A binder for this site has to cover aromatic and aliphatic side chains while accommodating the many arginines scattered among them, on a surface made of both strands and helices. The target is the toxin-activating lysine-acyltransferase of Bauldia litoralis.

Target sequence: MTTPPPDAEAGLRLNRFADQVSAFGLAISYLMGKPAFQGLPFGHWAQTIAGQINRNHYVFACRGETVVGFAGWAFASVEEAEAWLTEDPGASAGGDAGPCLIINCWAVDLPEAHQLLRDQIRIIGRDSQTVYAKRRYENGRIRPLRLGVNAFIGAHIEAAQARRGGT

The starting design is a 64-residue minibinder: MFFSKEELRESLDDPEVYAIFKEIAEEYLKENPDDDDDEDDEEEEEDLVYVVFLLWILFFDQLV

This is the structural model for those sequences.
């Protein structure tokens, strides 16, 4: 047993590749088969993936030698995240640093891969103040999503914990 | 952002946890309305599932 940590015994593991060109090719090959990517301009989303890989802001979920999931992210200032969210001219999908986390790519083949990717994203975004995402509809409309720890979400979580007998 | 919807629902199969995040997601969407109230129930349900999933990513351990 020379490579994976003990948590890989659940049949899934996280992985990154030392060779960024190989990681890029694998990510593109995996994602191009997903319905959500097939209608998008390749150059744009491929540039996003390349940035994620170059910054090591990505992870694969693998079962043995098979890729079964991918997540990619970026960090941003509030101004960058807002401009990205509203697709302002010249806006970027974030970069190396900032208080906001952009979750820009997420795909899995298996339900249990979601949990593995989730656990990694929670570590990555532990100190982020706001998580940004957007949903693009087929007609091109964008649904912006801003999720941060705030009094509304905290109150609902506290109420749910009280119902379950917690604190 | 790109998700496999059916796998999301299977990952959220604890009914009590799902109900809590669903309630939060419904209130979030009510407070953050889209300009186009889609007449298609499928699109509205997809928005709800999408928000539930993001909440699950961010806050699941706080409910456990």
């Amino acid at each position: 047993m020379t490579t994976p940590p003990p948590d890989a015994e659940a049949g899934l593991r996280l992985n990154r590749f030392a060779d960024q060109v190989s990681a890029f090719g694998l990510a593109i090959s995996y994602l191009m088969g997903k319905p959500a990517f097939q209608g998008l301009p390749f150059g744009h989303w491929a540039q996003t993936i390349a940035g994620q890989i170059n910054r090591n802001h990505y992870v694969f979920a693998c079962r043995g030698e098979t890729v079964v999931g991918f997540a990619g992210w970026a960090f941003a200032s509030v101004e960058e995240a807002e401009a990205w969210l509203t697709e302002d001219p010249g806006a970027s999908a974030g970069g190396d640093a900032g208080p906001c986390l952009i979750i820009n790519c997420w795909a899995v083949d298996l339900p249990e891969a979601h949990q593995l990717l989730r656990d990694q994203i929670r570590i990555i975004g532990r100190d982020s103040q706001t998580v940004y995402a957007k949903r693009r509809y087929e007609n091109g409309r964008i649904r912006p999503l801003r999720l941060g720890v705030n009094a509304f979400i905290g109150a609902h979580i506290e109420a749910a914990q009280a119902r379950r007998g917690g604190t | 952002m790109f998700f496999s919807k059916e796998e999301l629902r299977e990952s959220l199969d604890d009914p009590e946890v799902y109900a809590i995040f669903k309630e939060i997601a419904e209130e979030y969407l009510k407070e953050n309305p889209d300009d186009d109230d889609d007449e298609d129930d499928e699109e509205e349900e997809e928005d709800l599932v999408y928000v539930v999933f993001l909440l699950w990513i961010l806050f699941f351990d706080q409910l456990v």

All structures and outcomes here are computed predictions, not measurements, and real binding may differ. Every change is made in the binder, and each round builds on, and is compared with, the best design so far. Residues numbered above 64 are the target's; lower numbers are the binder's unless marked otherwise.

## Round 1: positions 33 and 60

What follows from P to D at position 33 and F to W at position 60?

Predicted binding is reduced, so the starting design stays. Loop residue P33 originally grazes R143, and F60, in the second helix, rests against R118. The variant cannot be placed reliably on the target, so its contacts offer no explanation.

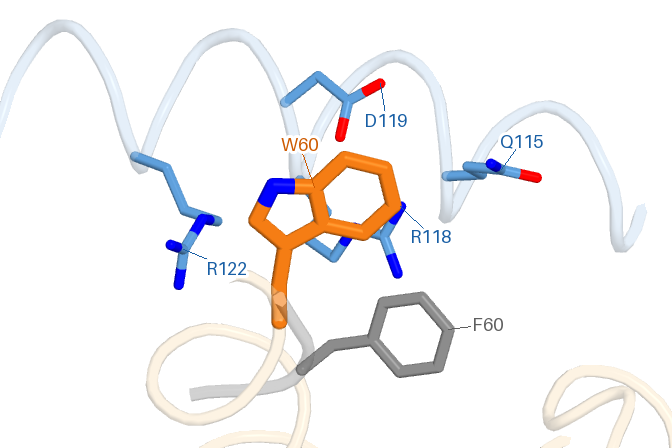
F to W at position 60, overlaid on the earlier design's pose, with the old side chain gray, the new one orange and target residues, including R118 and R122, blue. Dashes in these pictures mark polar contacts in a single prediction; the text follows the consensus of the predictions, so the two can differ.

## Round 2: positions 7 and 34

How do two loop changes fare, E to H at position 7 and D to L at position 34?

Predicted binding is greatly improved, and both are carried forward. E7 only skims the target, whereas H7 lies against D109, L110 and P111 and hydrogen-bonds to the D109 backbone. L34 gives up the aspartate's salt bridge with R141, keeps contact with R143 and adds Y137. Closer packing plausibly outweighs the lost charge pair, though neither change can be credited alone.

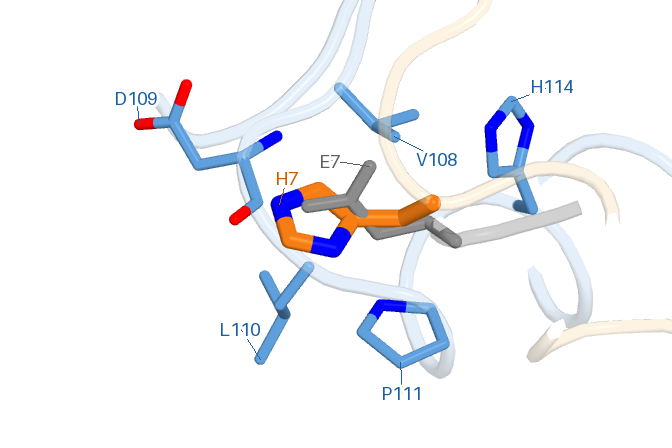
E to H at position 7, beside target D109, L110 and P111.

## Round 3: positions 2, 3 and 11

What about F to Y at position 2, F to I at position 3 and S to E at position 11?

The variant is predicted to bind worse and is dropped. In the binder's strand, Y2 stays among target F37, L40 and W45, gaining a hydrogen bond to target H44 but losing target T48. I3 still touches W106. In the loop, E11 reaches only Q115, where serine also engages P111, H114 and R118, a loss that may contribute.

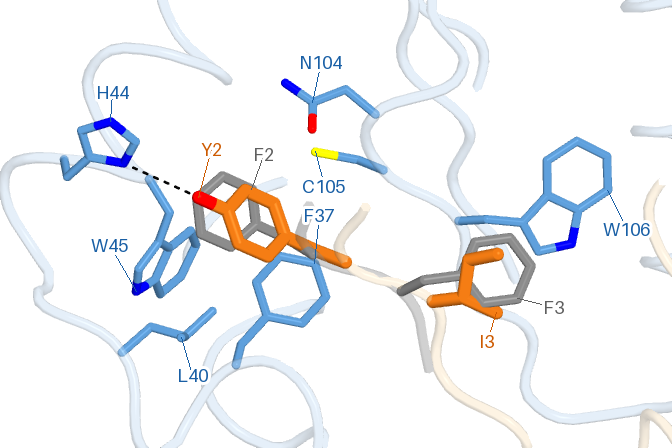
F to Y at position 2 and F to I at position 3, with target F37, H44, W45 and W106.

## Round 4: positions 61 and 62

What happens with D to W at position 61 and Q to N at position 62?

The predicted effect is strongly negative, and neither is kept. Near the end of the second helix, D61 brushes R122, while Q62 lies on I157 and makes a backbone hydrogen bond to Q161. Neither replacement holds a lasting contact. Asparagine may be too short to reach I157, and the tryptophan's bulk seems to go unused.

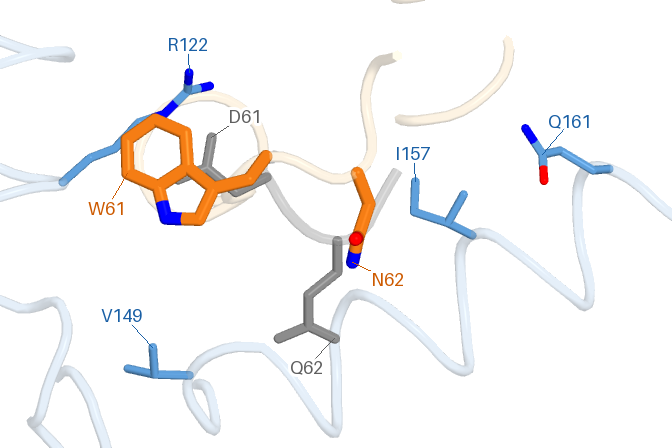
D to W at position 61 and Q to N at position 62, near target R122, I157 and Q161.

## Round 5: positions 7 and 24

How does the design respond to H to V at position 7 and I to T at position 24?

It scores below the best design so far, which stands. V7 still covers D109, L110 and P111, but its side chain cannot hydrogen-bond to the D109 backbone. T24, in the first helix, still meets H156, with less nonpolar surface than isoleucine. Either difference could matter.

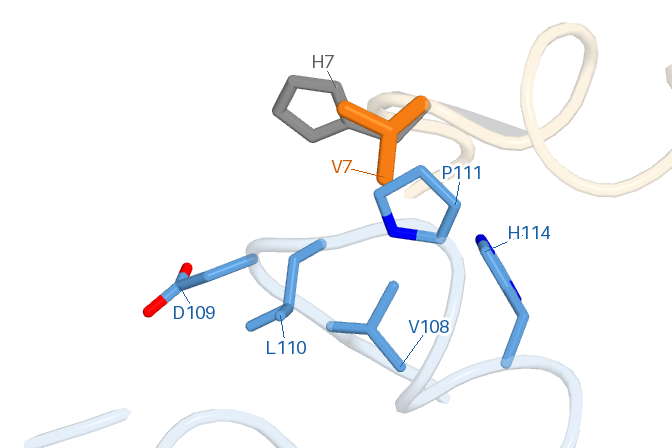
H to V at position 7, against target D109, L110 and P111.

## Round 6: positions 11 and 24

Where do S to H at position 11 and I to V at position 24 lead?

They are predicted to impair binding and are set aside. H11 retains H114 and Q115 but loses serine's contacts with P111 and R118, suggesting that a small residue fits this loop better. V24 remains on H156, although it is a carbon smaller.

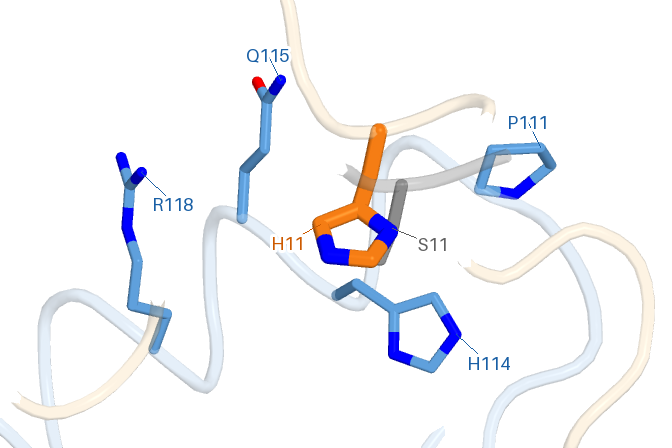
S to H at position 11, among target P111, H114, Q115 and R118.

## Round 7: positions 10 and 28

What is the effect of E to Q at position 10 with Y to F at position 28?

Predicted binding is sharply reduced, so both are discarded. Loop position 10 touches P111 either way. Y28, in the first helix, rests on L147 and hydrogen-bonds to the R146 backbone, while F28 touches only L145. The missing hydroxyl is a likely cause, though the charge removed at position 10 may also count.

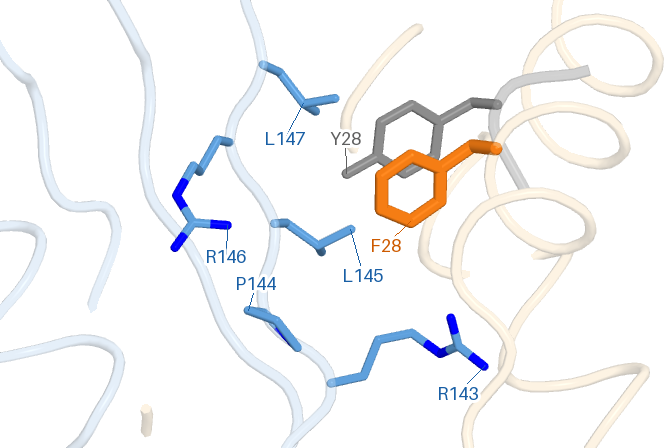
Y to F at position 28, beside target L145, R146 and L147.

## Round 8: positions 5 and 10

What comes of K to W at position 5 and E to D at position 10?

Predicted binding is essentially unchanged, and the best design so far stays. Loop residue K5 puts a positive charge near R135, whereas W5 lies against that arginine. D10 keeps the contact with P111. Any relief from repulsion may be offset by backbone hydrogen bonds lost elsewhere, from L8 to H114 and from E43 to R135.

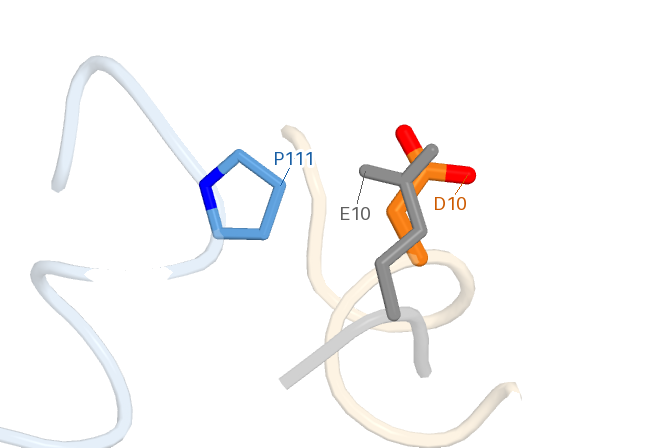
E to D at position 10, next to target P111.

## Round 9: positions 4, 27 and 50

How do S to D at position 4, E to Q at position 27 and Y to F at position 50 fare?

This design is predicted to bind far better, and all three are carried forward. D4 preserves the strand's backbone pairing with W106 and its contact with A107, and adds target K34 and A36; the lysine may favor an acidic neighbor. Q27 rests on F152 as glutamate does. F50, in the second helix, keeps R135 and L145 and adds A133, a nonpolar partner that may suit a ring without a hydroxyl. The individual contributions cannot be separated.

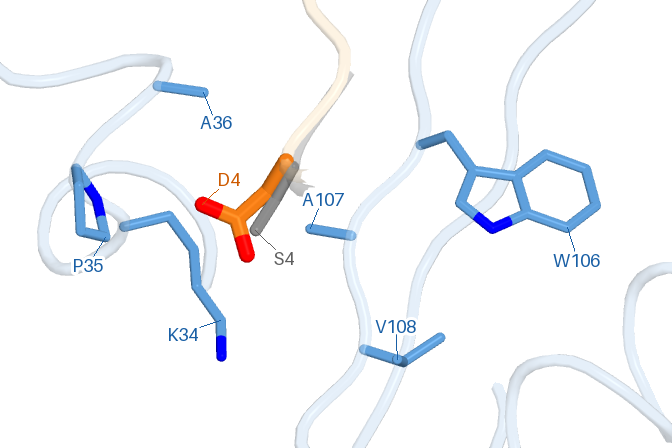
S to D at position 4, with target K34, A36, W106 and A107.

## Round 10: positions 11, 53 and 62

What follows from S to D at position 11, F to L at position 53 and Q to L at position 62?

The predicted effect is strongly negative, and none is kept. Beforehand, S11 hydrogen-bonds to Q115 and R118, F53 in the second helix spans W106 and R118, and Q62 meets I157 and Q161. The variant has no dependable modelled position, leaving the cause open.

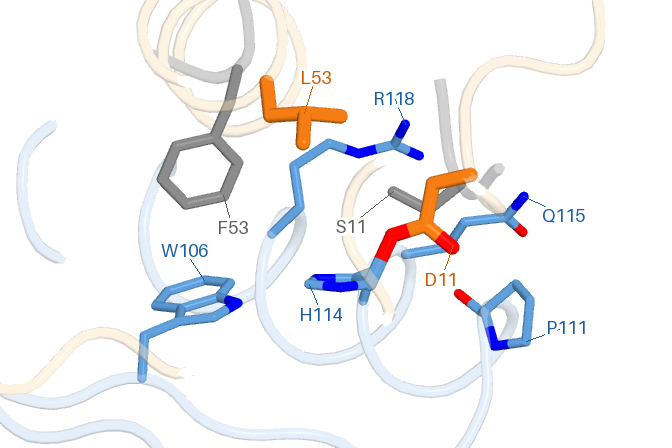
S to D at position 11 and F to L at position 53, with target W106, H114 and R118.

## Round 11: positions 2, 43 and 54

What about F to Y at position 2, E to D at position 43 and L to V at position 54?

The variant scores far below the best design so far and is dropped. Y2 keeps most of phenylalanine's neighbors but loses C105. In the second helix, D43 preserves the salt bridge with R135, while V54 holds L145 and L147 but no longer reaches A133. Looser packing at positions 2 and 54 is a plausible reason.

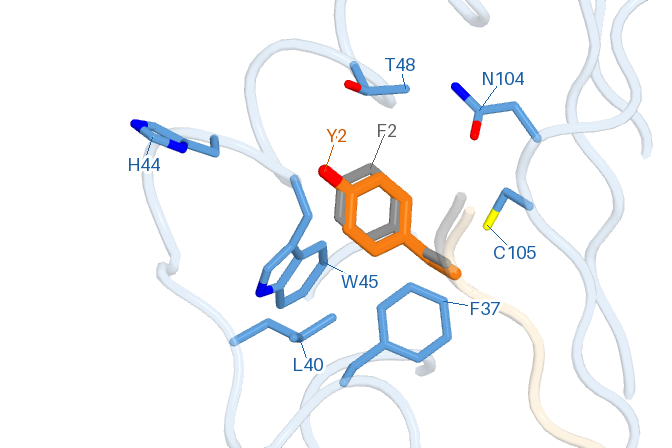
F to Y at position 2, among target F37, L40, W45 and C105.

## Round 12: positions 2 and 5

What happens when F to Y at position 2 accompanies K to V at position 5?

Predicted binding is reduced, and neither change stays. Position 5 has no stable target contact before or after. Y2 maintains backbone pairing with N104 and W106 but loses the ring's packing against target F37, L40, W45, T48 and C105. This largely nonpolar pocket may accommodate a hydroxyl poorly.

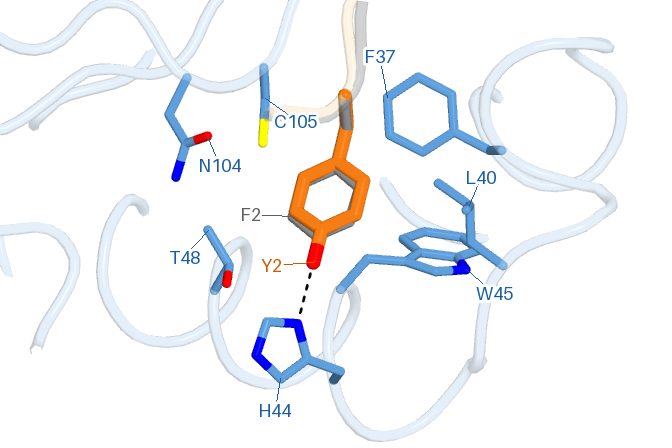
F to Y at position 2, with target F37, L40, W45 and T48.

## Round 13: positions 24, 43 and 46

Where do I to M at position 24, E to D at position 43 and E to K at position 46 lead?

They are predicted to impair binding severely and are discarded. M24 loses isoleucine's hold on H156, while D43 still pairs with R135. In the second helix, K46 replaces a salt bridge to R135 with a nearby positive charge, so repulsion probably adds to the lost packing.

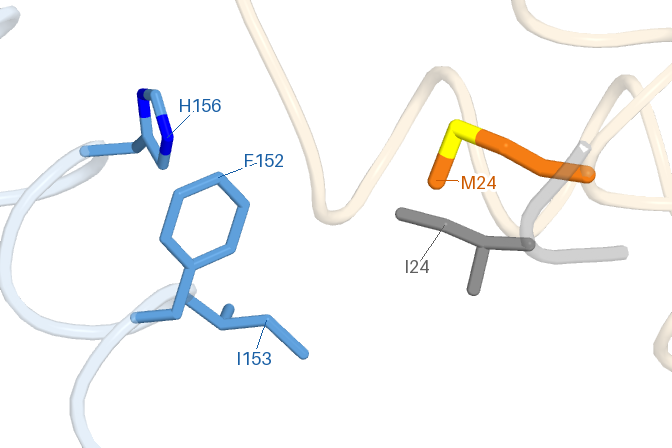
I to M at position 24, near target F152, I153 and H156.

## Round 14: positions 11 and 24

How does S to D at position 11 combine with I to M at position 24?

The pair is predicted to bind much worse and is set aside. D11 engages only Q115, giving up P111, H114 and R118. Here M24 keeps H156 and adds F152, so the disturbed loop looks the likelier cause, although F21 also loses I157.

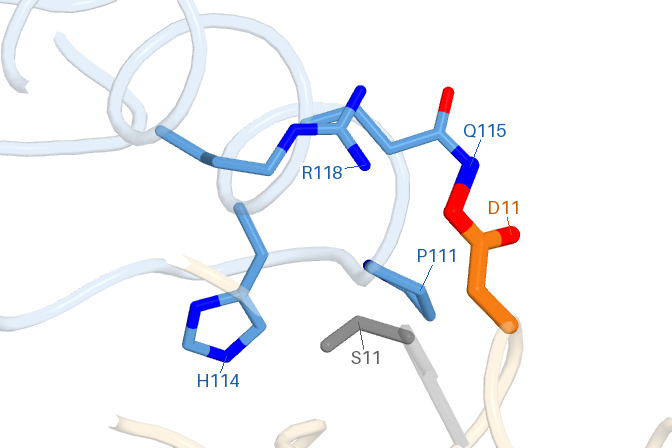
S to D at position 11, among target P111, H114, Q115 and R118.

## Round 15: positions 3 and 54

What results from F to V at position 3 and L to V at position 54?

Predicted binding is greatly reduced, and both are dropped. V3 still touches W106 but offers it no aromatic ring, and V54 again falls short of A133. Both valines probably fill less space than the interface favors, and valine also suits a helix less well than leucine.

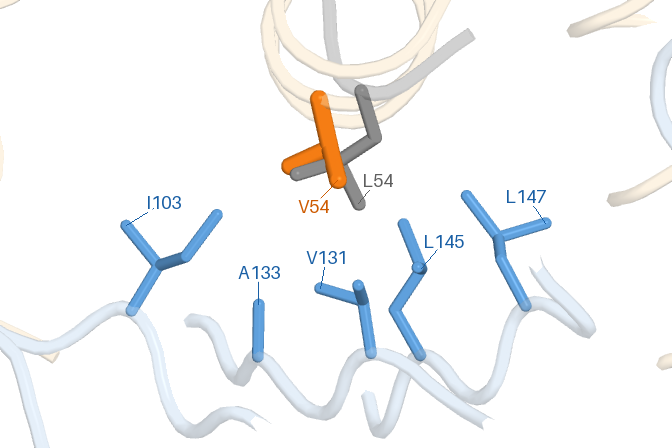
L to V at position 54, beside target A133, L145 and L147.

## Round 16: positions 2 and 54

What if the changes are just F to Y at position 2 and L to V at position 54?

This variant scores far below the best design so far, which stands. Y2 retains all of phenylalanine's partners this time, whereas V54 loses A133, pointing tentatively to position 54. Elsewhere, S11 loses its hydrogen bonds to R118. A large drop thus occurs even without round 11's change at position 43.

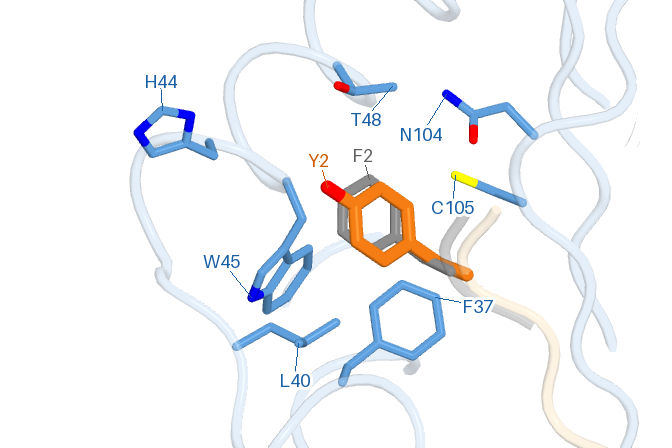
F to Y at position 2, alongside target F37, W45, T48 and C105.

## Round 17: positions 2, 3 and 5

How do F to Y at position 2, F to V at position 3 and K to V at position 5 fare together?

Their predicted effect is strongly negative, and none is adopted. Y2 keeps only target L40 from its pocket and loses backbone pairing with W106. V3 stays on W106, and V5 merely grazes H114, where lysine has no steady partner. Altering both neighboring rings may unseat the strand.

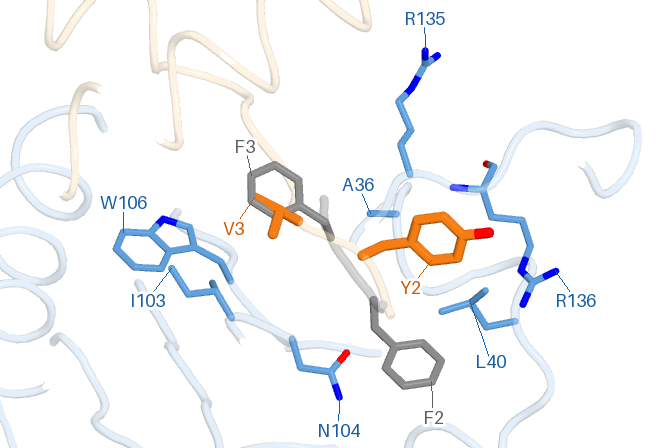
F to Y at position 2 and F to V at position 3, with target L40, N104 and W106.

## Round 18: positions 3, 6 and 29

What comes of F to L at position 3, E to D at position 6 and L to N at position 29?

Predicted binding falls steeply, and the changes are discarded. L3 still meets W106, and loop residue D6 retains the backbone hydrogen bond to H114. In the first helix, N29 only skims R143, against which leucine rests. Lost nonpolar surface at positions 3 and 29 may contribute, but the contacts do not fully explain so large a drop.

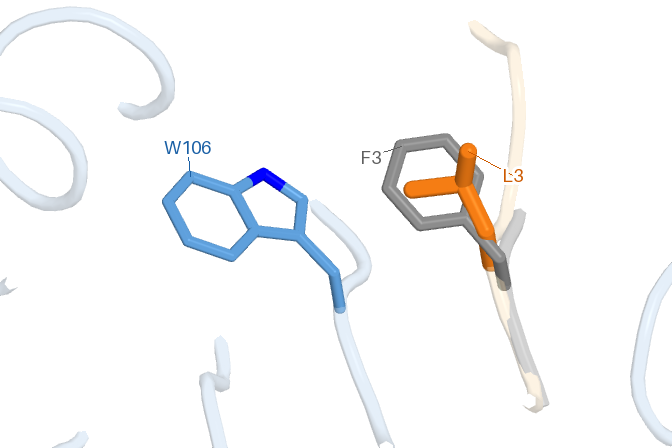
F to L at position 3, against target W106.

## What this target wants

The best design overall comes from round 9 and is predicted to bind far better than the start. It carries D4, H7, Q27, L34 and F50.

Final sequence: MFFDKEHLRESLDDPEVYAIFKEIAEQYLKENPLDDDDEDDEEEEEDLVFVVFLLWILFFDQLV

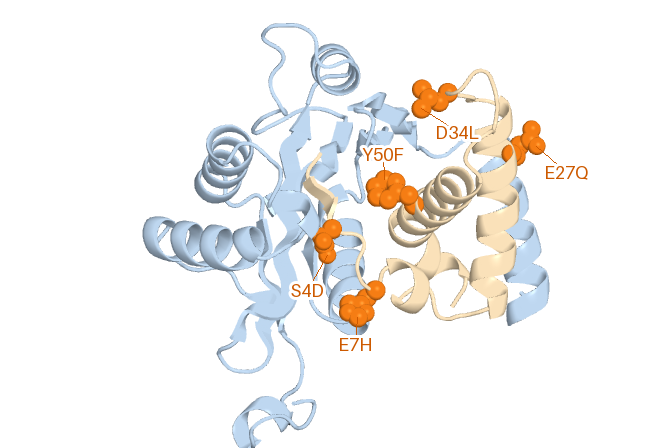
The final complex, with the target pale blue, the binder pale orange and side chains that differ from the start as orange spheres.

Because every round combines changes, preferences at single positions are inferences. The predictions favor a short binder strand paired with target N104 and W106, with phenylalanine in the nonpolar pocket at position 2, an aromatic ring at position 3 and aspartate at position 4, near target K34. In the following loop, they favor a residue that both packs and hydrogen-bonds at position 7, as histidine does, and a small serine at position 11.

Further along, they favor substantial nonpolar side chains: I24 on H156, L34 on Y137 and R143, and F50 and L54 over A133 and L145. Polar groups are favored where they have partners, with Y28 bonding to the R146 backbone, Q62 reaching I157 and Q161, and acidic E43, E46 and D47 facing R135.

The predictions argue against tyrosine at position 2, larger residues at position 11, smaller ones at positions 3, 54 and 62, replacing I24, removing the hydroxyl of Y28 and placing a positive charge at position 46.